The target is a DUF4440 domain-containing protein from Planctomycetota.

Target sequence: MITADDVMELGLEFWELTSTHAPMESVRSMFITPTILIPSGELMSLETHHAMHRGFRDQSHVWRTMNVQTISEAPQRVLAVGSVDWTASFTNGRPGRIQAVVGETWVIERGSDDRLRWTMYWSNSIDLAEGSAEFDPDT

Starting minibinder: DEEEFRYNIKRLVENMILILKSNGGDEEEIKELEEMKKMDPEEAKKEFKEFARDFLDFLLKKLG

The two are predicted to dock like this:
Amino acid sequence: MITADDVMELGLEFWELTSTHAPMESVRSMFITPTILIPSGELMSLETHHAMHRGFRDQSHVWRTMNVQTISEAPQRVLAVGSVDWTASFTNGRPGRIQAVVGETWVIERGSDDRLRWTMYWSNSIDLAEGSAEFDPDT
Amino acid sequence: DEEEFRYNIKRLVENMILILKSNGGDEEEIKELEEMKKMDPEEAKKEFKEFARDFLDFLLKKLG
């Protein structure tokens, strides 16, 4: 059974790898479908997402909420919906710090090797806090 | 790379179809997603962006 704790742990593992700029193969192995949906619903390749995160440093991800339900048409999958506090500084000398609440809508599957992987990863909202640096993944 | 992109968008659309079926989604929206799997990749990406907003609204309403 895939629990909310399992899902949150998977997310923290992925964000640690992106935050430390791990080799692409490390993050790609966590996905069945290596794409990320951004708030507009536009598709971003995992490679592009990983490259974008090279522009950030001192990142922090702290879970606020996570709700998980099974998918009756696909019993080895769960639908996960939650929110996370995301903060980051810039590597290019740009001043300020991103401070956001990111909404996450995910489909996660347990494989025959007992590993959890994303079949859908959607960061469905990014709500910047007052005082946050500007950030828009759609540009 | 275009072949990989087409495969990825197809998988995403299939997951959305499964979620709609599991949560009482509209049959007409499911048909639209089935047609999206057949589209040219650039057209599908554009259609997916517009459809994804409605899909998100459905999910947030359903899950609270």

Every structure and every effect on binding described here is a computer prediction, not a measurement.

Problem: How does the binder fare with Asn15 to Phe, Leu18 to Phe and Leu56 to Met?

Solution: This mutant ranks lower than the starting design, which remains the baseline. In the first helix, Asn15 hydrogen-bonds to target Arg77 and Thr119, and Leu18 rests against target Glu73. In the third, Leu56 touches target Trp122 and Asn124. The mutant has no reliable docked position. Phenylalanine cannot make asparagine's hydrogen bonds, a plausible cost, but the three mutations cannot be judged separately.

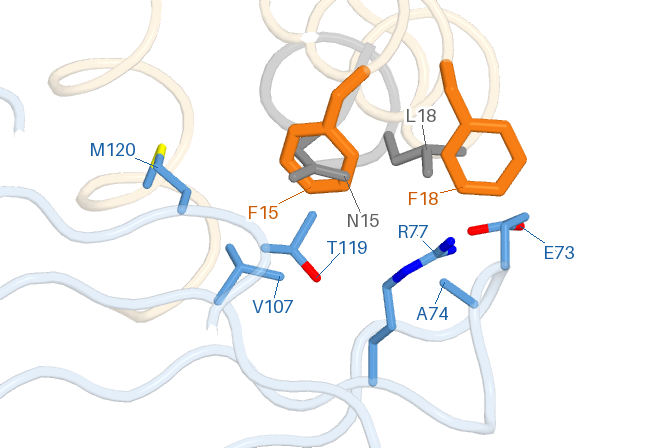
Asn15 to Phe and Leu18 to Phe near target Glu73, Arg77 and Thr119, with old side chains gray, new ones orange and target residues blue. In every panel, a dashed line is a polar contact in that particular model; the text goes by what most predictions agree on, which may be fewer bonds.

Problem: What about Leu18 to Lys alone?

Solution: It is inferior by the score. Lysine might be expected to pair with target Glu73, yet the model cannot place this mutant with confidence. Leucine's nonpolar contact may matter more, or nearby target Arg77 may repel the new charge.

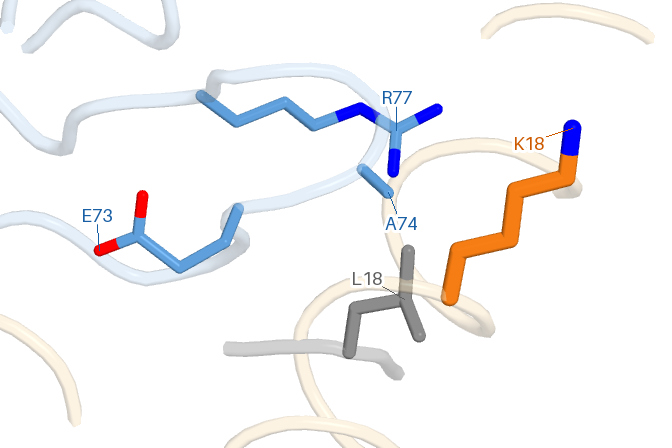
Leu18 to Lys beside target Glu73, Ala74 and Arg77.

Problem: What follows from Leu12 to Gln, Ile19 to Val and Leu56 to Arg?

Solution: Together they are predicted to improve binding, and all three enter the baseline. In the first helix, Leu12 lies against target Leu37 and Met120; glutamine keeps Met120, reaches Leu43 and hydrogen-bonds to Trp122. Val19 retains isoleucine's contact with target Leu79 but loses Val107. Arg56 trades leucine's contact with target Trp122 for hydrogen bonds to Ser125 and the backbone of Gly82 and Glu104. Long polar side chains may suit these sites by combining packing with hydrogen bonding, though no single mutation can take the credit.

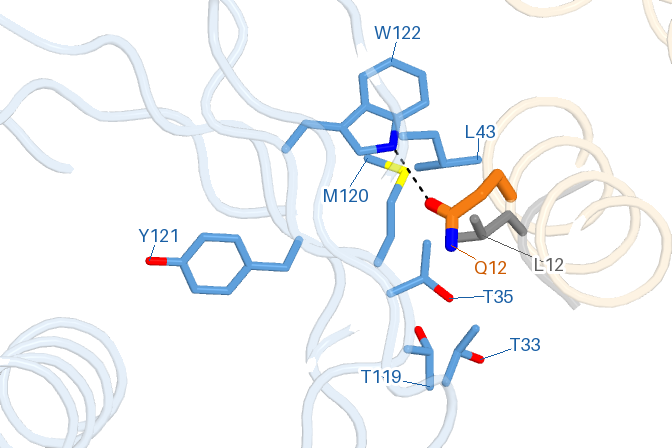
Leu12 to Gln among target Leu43, Met120 and Trp122.

Problem: Where does Asn8 to Val rank?

Solution: It ranks higher and becomes the baseline. Asn8, early in the first helix, hydrogen-bonds to target Thr35. Valine gives up that bond but nestles against target Thr33, Thr35 and Leu43, whose methyl groups probably suit a small nonpolar partner. Elsewhere, binder Lys21 and Lys49 gain salt bridges, and Gln12 shifts its hydrogen bond to the backbone of target Thr119.

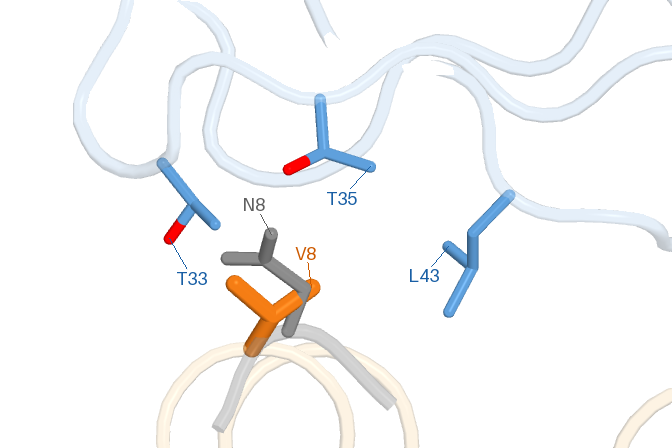
Asn8 to Val beside target Thr33, Thr35 and Leu43.

Problem: What does Ala52 to Val do?

Solution: The mutation is predicted to impair binding. Ala52, in the third helix, sits against target Trp122. Valine keeps that contact and adds target Gly41, while binder Leu59 loses target Leu79. The extra bulk may nudge the helix out of place, and branching close to the backbone also suits helices less well.

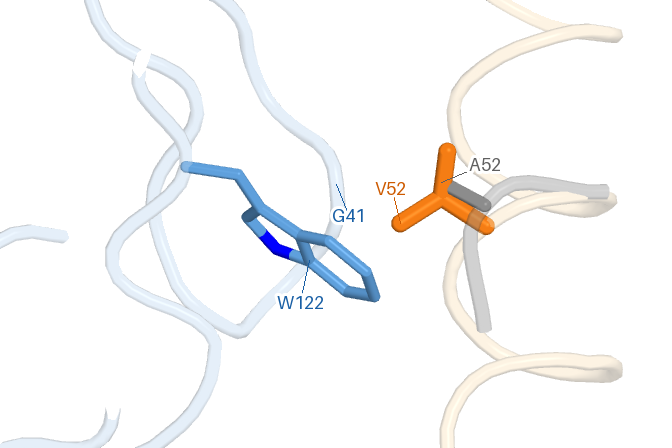
Ala52 to Val beside target Gly41 and Trp122.

Problem: How do Gln12 to Ile, Leu18 to Phe and Ala52 to Gly fare together?

Solution: The mutant ranks far lower, and its placement is uncertain. Isoleucine cannot keep Gln12's hydrogen bond to target Thr119, phenylalanine brings a bulky ring toward target Glu73, and glycine removes the methyl group facing target Trp122. Any of these could contribute.

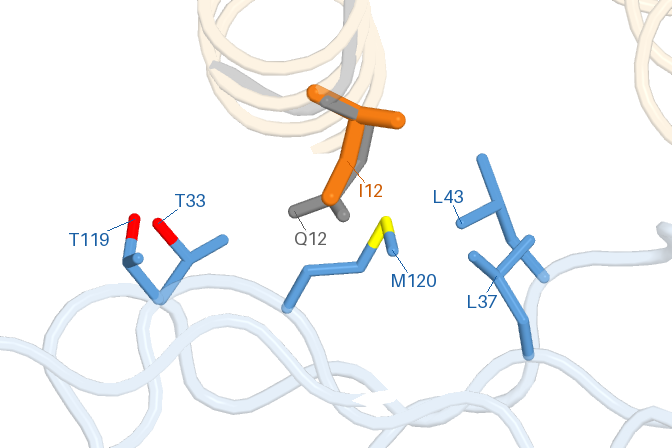
Gln12 to Ile, laid onto the earlier design's pose, near target Leu43, Thr119 and Met120.

Problem: And Val8 to Leu, Gln12 to Leu and Ala52 to Phe?

Solution: By the score, this combination is far inferior. No dependable complex emerges to replace Val8's packing on target Thr33, Thr35 and Leu43, Gln12's bond to Thr119, or Ala52's contact with Trp122. Crowding at 8 or 52 is plausible. Leu12 docks in the starting design, so it is not obviously the cause.

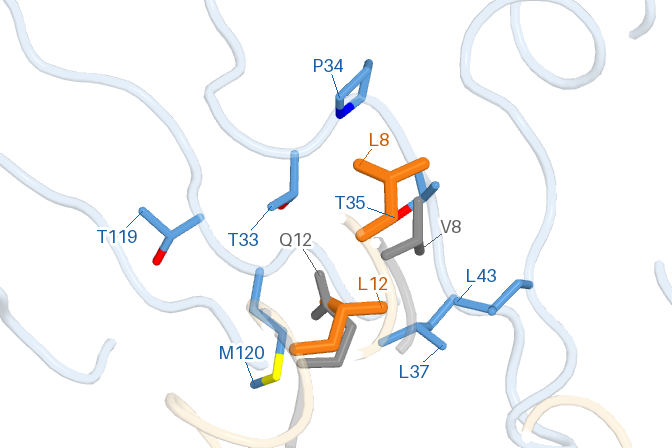
Val8 to Leu and Gln12 to Leu near target Thr35, Leu43 and Met120.

Problem: What is the effect of Phe48 to Tyr?

Solution: A large impairment of binding is predicted. Phe48, in the third helix, lies on target Leu37 and Leu43. Tyrosine keeps only Leu37, and binder Lys49 loses target Gly41. The added hydroxyl is probably unwelcome on this greasy patch.

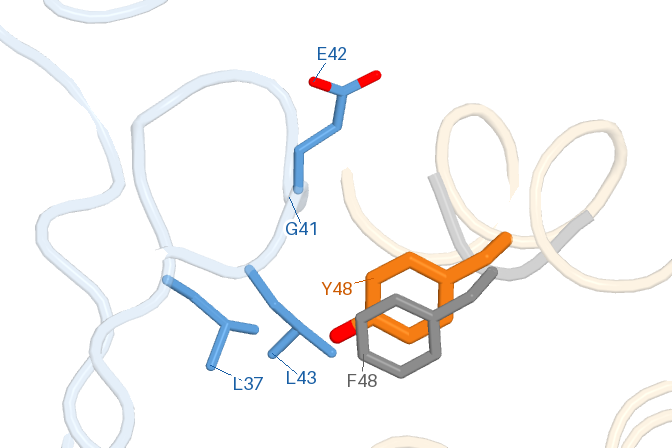
Phe48 to Tyr near target Leu37 and Leu43.

Problem: How does Lys49 to Val compare with the baseline?

Solution: It ranks much lower. Lys49, in the third helix, reaches past target Gly41 to form a salt bridge with Glu42. Valine has neither the length nor the charge, which may explain why the mutant cannot be docked reliably.

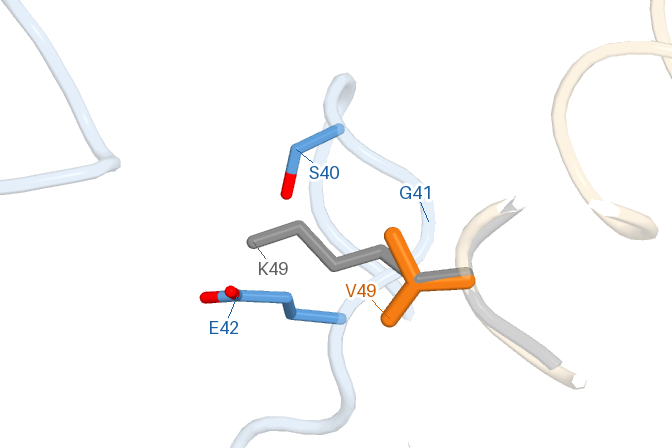
Lys49 to Val beside target Ser40, Gly41 and Glu42.

Problem: What happens with Arg53 to Ser?

Solution: The rank is essentially unchanged, and the baseline keeps arginine. Arg53, in the third helix, only grazes target Trp122, and serine makes no lasting contact. This position appears to contribute little.

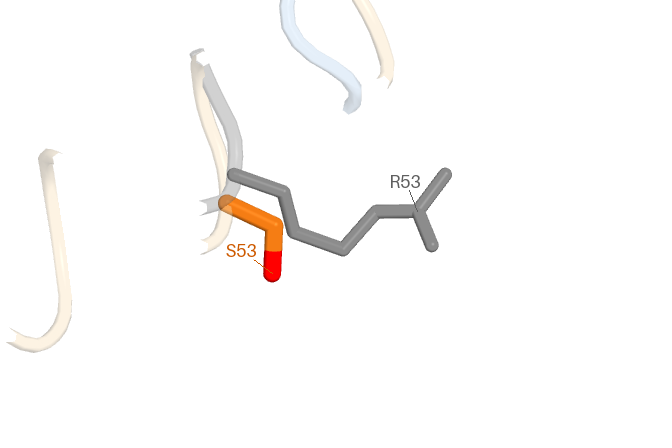
Arg53 to Ser, with no target residue close enough to be drawn.

Problem: What about Lys21 to Ala?

Solution: This mutant is far inferior by the score. Lys21, late in the first helix, forms a salt bridge with Glu73 in a target loop, which alanine cannot reach. No other contact changes, suggesting that lysine's reach or charge helps secure this end of the helix.

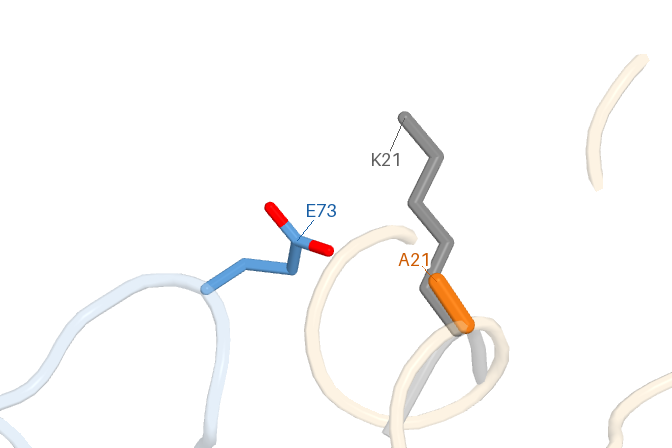
Lys21 to Ala opposite target Glu73.

Problem: Where does Leu63 to Ser rank?

Solution: It falls far below the baseline. Leu63, near the end of the third helix, covers target Leu79; serine touches Val81 instead. Although some contacts appear elsewhere, binder Asn15 loses its side-chain hydrogen bond with target Thr119, and binder Leu18 leaves target Glu73. A large nonpolar residue here may steady the whole binder.

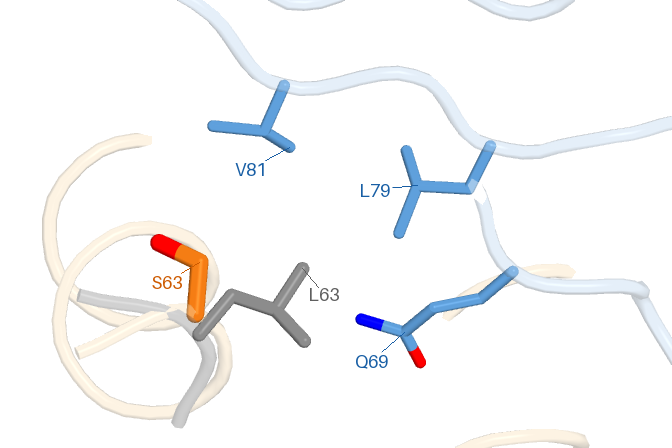
Leu63 to Ser near target Gln69, Leu79 and Val81.

Problem: What comes of Phe5 to Tyr, Lys49 to Arg and Ala52 to Gln?

Solution: They are predicted to impair binding greatly, and the docking is unreliable. Phe5, early in the first helix, touches target Leu43, where a hydroxyl may fit poorly. Arginine preserves the charge facing target Glu42 but changes its shape, and glutamine adds bulk at target Trp122. Their separate effects are unknown.

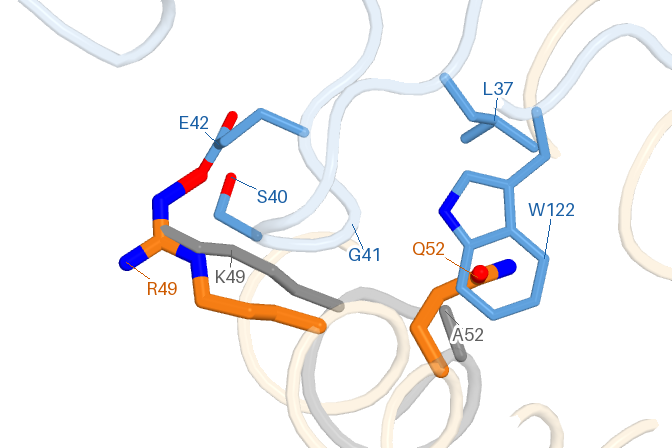
Lys49 to Arg and Ala52 to Gln near target Gly41, Glu42 and Trp122.

Problem: How do Gln12 to Gly, Ala52 to Arg and Arg56 to Lys fare?

Solution: This mutant ranks far lower, with no trustworthy placement. Glycine strips away the side chain that meets target Thr119 and Met120, and arginine may crowd target Trp122. Lysine offers fewer hydrogen-bond donors than Arg56, which bonds to the backbone of target Asn124. Again, the cause cannot be isolated.

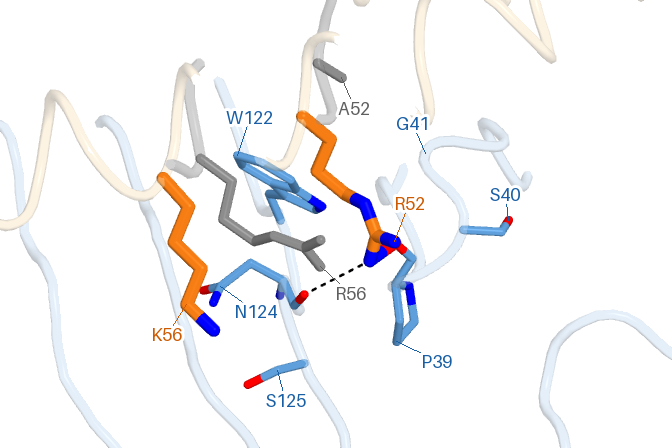
Ala52 to Arg and Arg56 to Lys near target Trp122, Asn124 and Ser125.

Problem: What does Gln12 to Lys do by itself?

Solution: Predicted binding is greatly impaired, and the model settles on no convincing complex. Gln12 lies against target Met120 and hydrogen-bonds to the backbone of Thr119. Lysine would probably bury a charge here with no acidic partner.

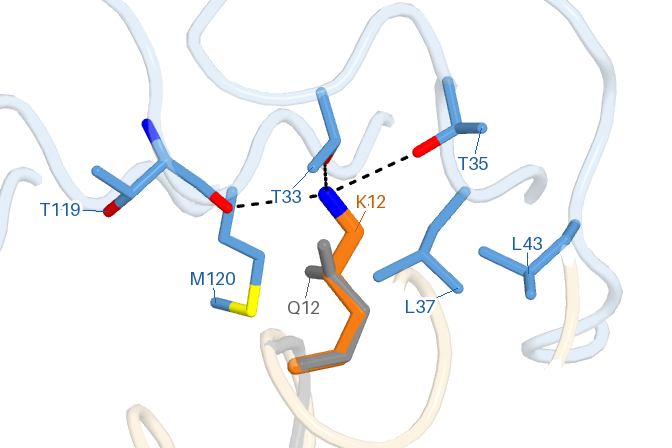
Gln12 to Lys among target Leu37, Leu43, Thr119 and Met120.

Problem: How does Leu59 to Ala compare?

Solution: It is superior by the score and becomes the baseline. Leu59, in the third helix, presses on target Leu79, whereas alanine only brushes Leu79 and Val81. Binder Val19 gains target Ile71, and binder Ser22 bonds to the backbone of target Glu73. Binder Lys21 now packs against Glu73 without a salt bridge, and Val8 loses target Thr33. Less bulk may let the helices settle better, though the contacts do not establish this.

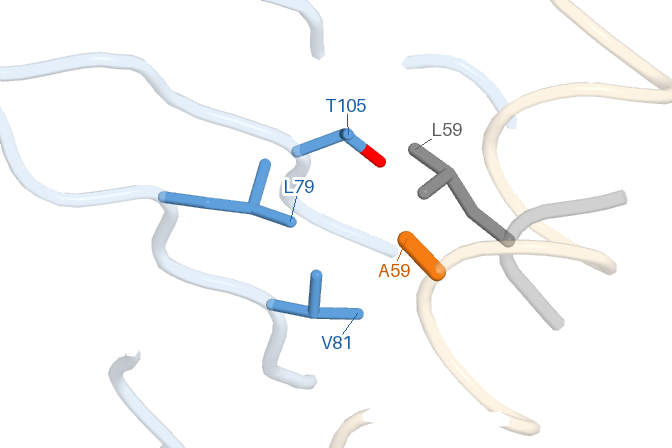
Leu59 to Ala near target Leu79, Val81 and Thr105.

This mutant is the best overall, ranking far above the start with a confidently predicted interface. It carries Asn8 to Val, Leu12 to Gln, Ile19 to Val, Leu56 to Arg and Leu59 to Ala.

Final sequence: DEEEFRYVIKRQVENMILVLKSNGGDEEEIKELEEMKKMDPEEAKKEFKEFARDFRDFALKKLG

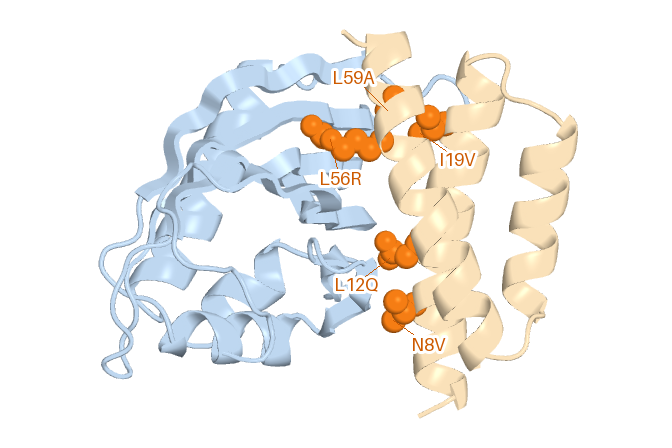
The final complex, with the target pale blue, the binder pale orange and side chains that differ from the start as orange spheres.

The predictions favor two helices laid across the target's largely nonpolar strands. The first wants a small nonpolar Val8 at target Thr35, a neutral polar Gln12 near Trp122, and Asn15 bonding to Arg77 and Thr119. Val19 covers target Ile71 and Leu79, while Leu18, Lys21 and Ser22 hold the loop around target Glu73.

The third helix wants Phe48 on target Leu37 and Leu43, a long Lys49 near Gly41 and Glu42, and a small Ala52 against Trp122. Arg56 meets target Asn124, and a small residue at 59 with a large nonpolar one at 63 suits target Leu79 and Val81. Position 53 appears tolerant. The predictions argue against lysine at 12 or 18, a hydroxyl on the ring at 48, added bulk at 52, and shortening the side chains at 21, 49 or 63.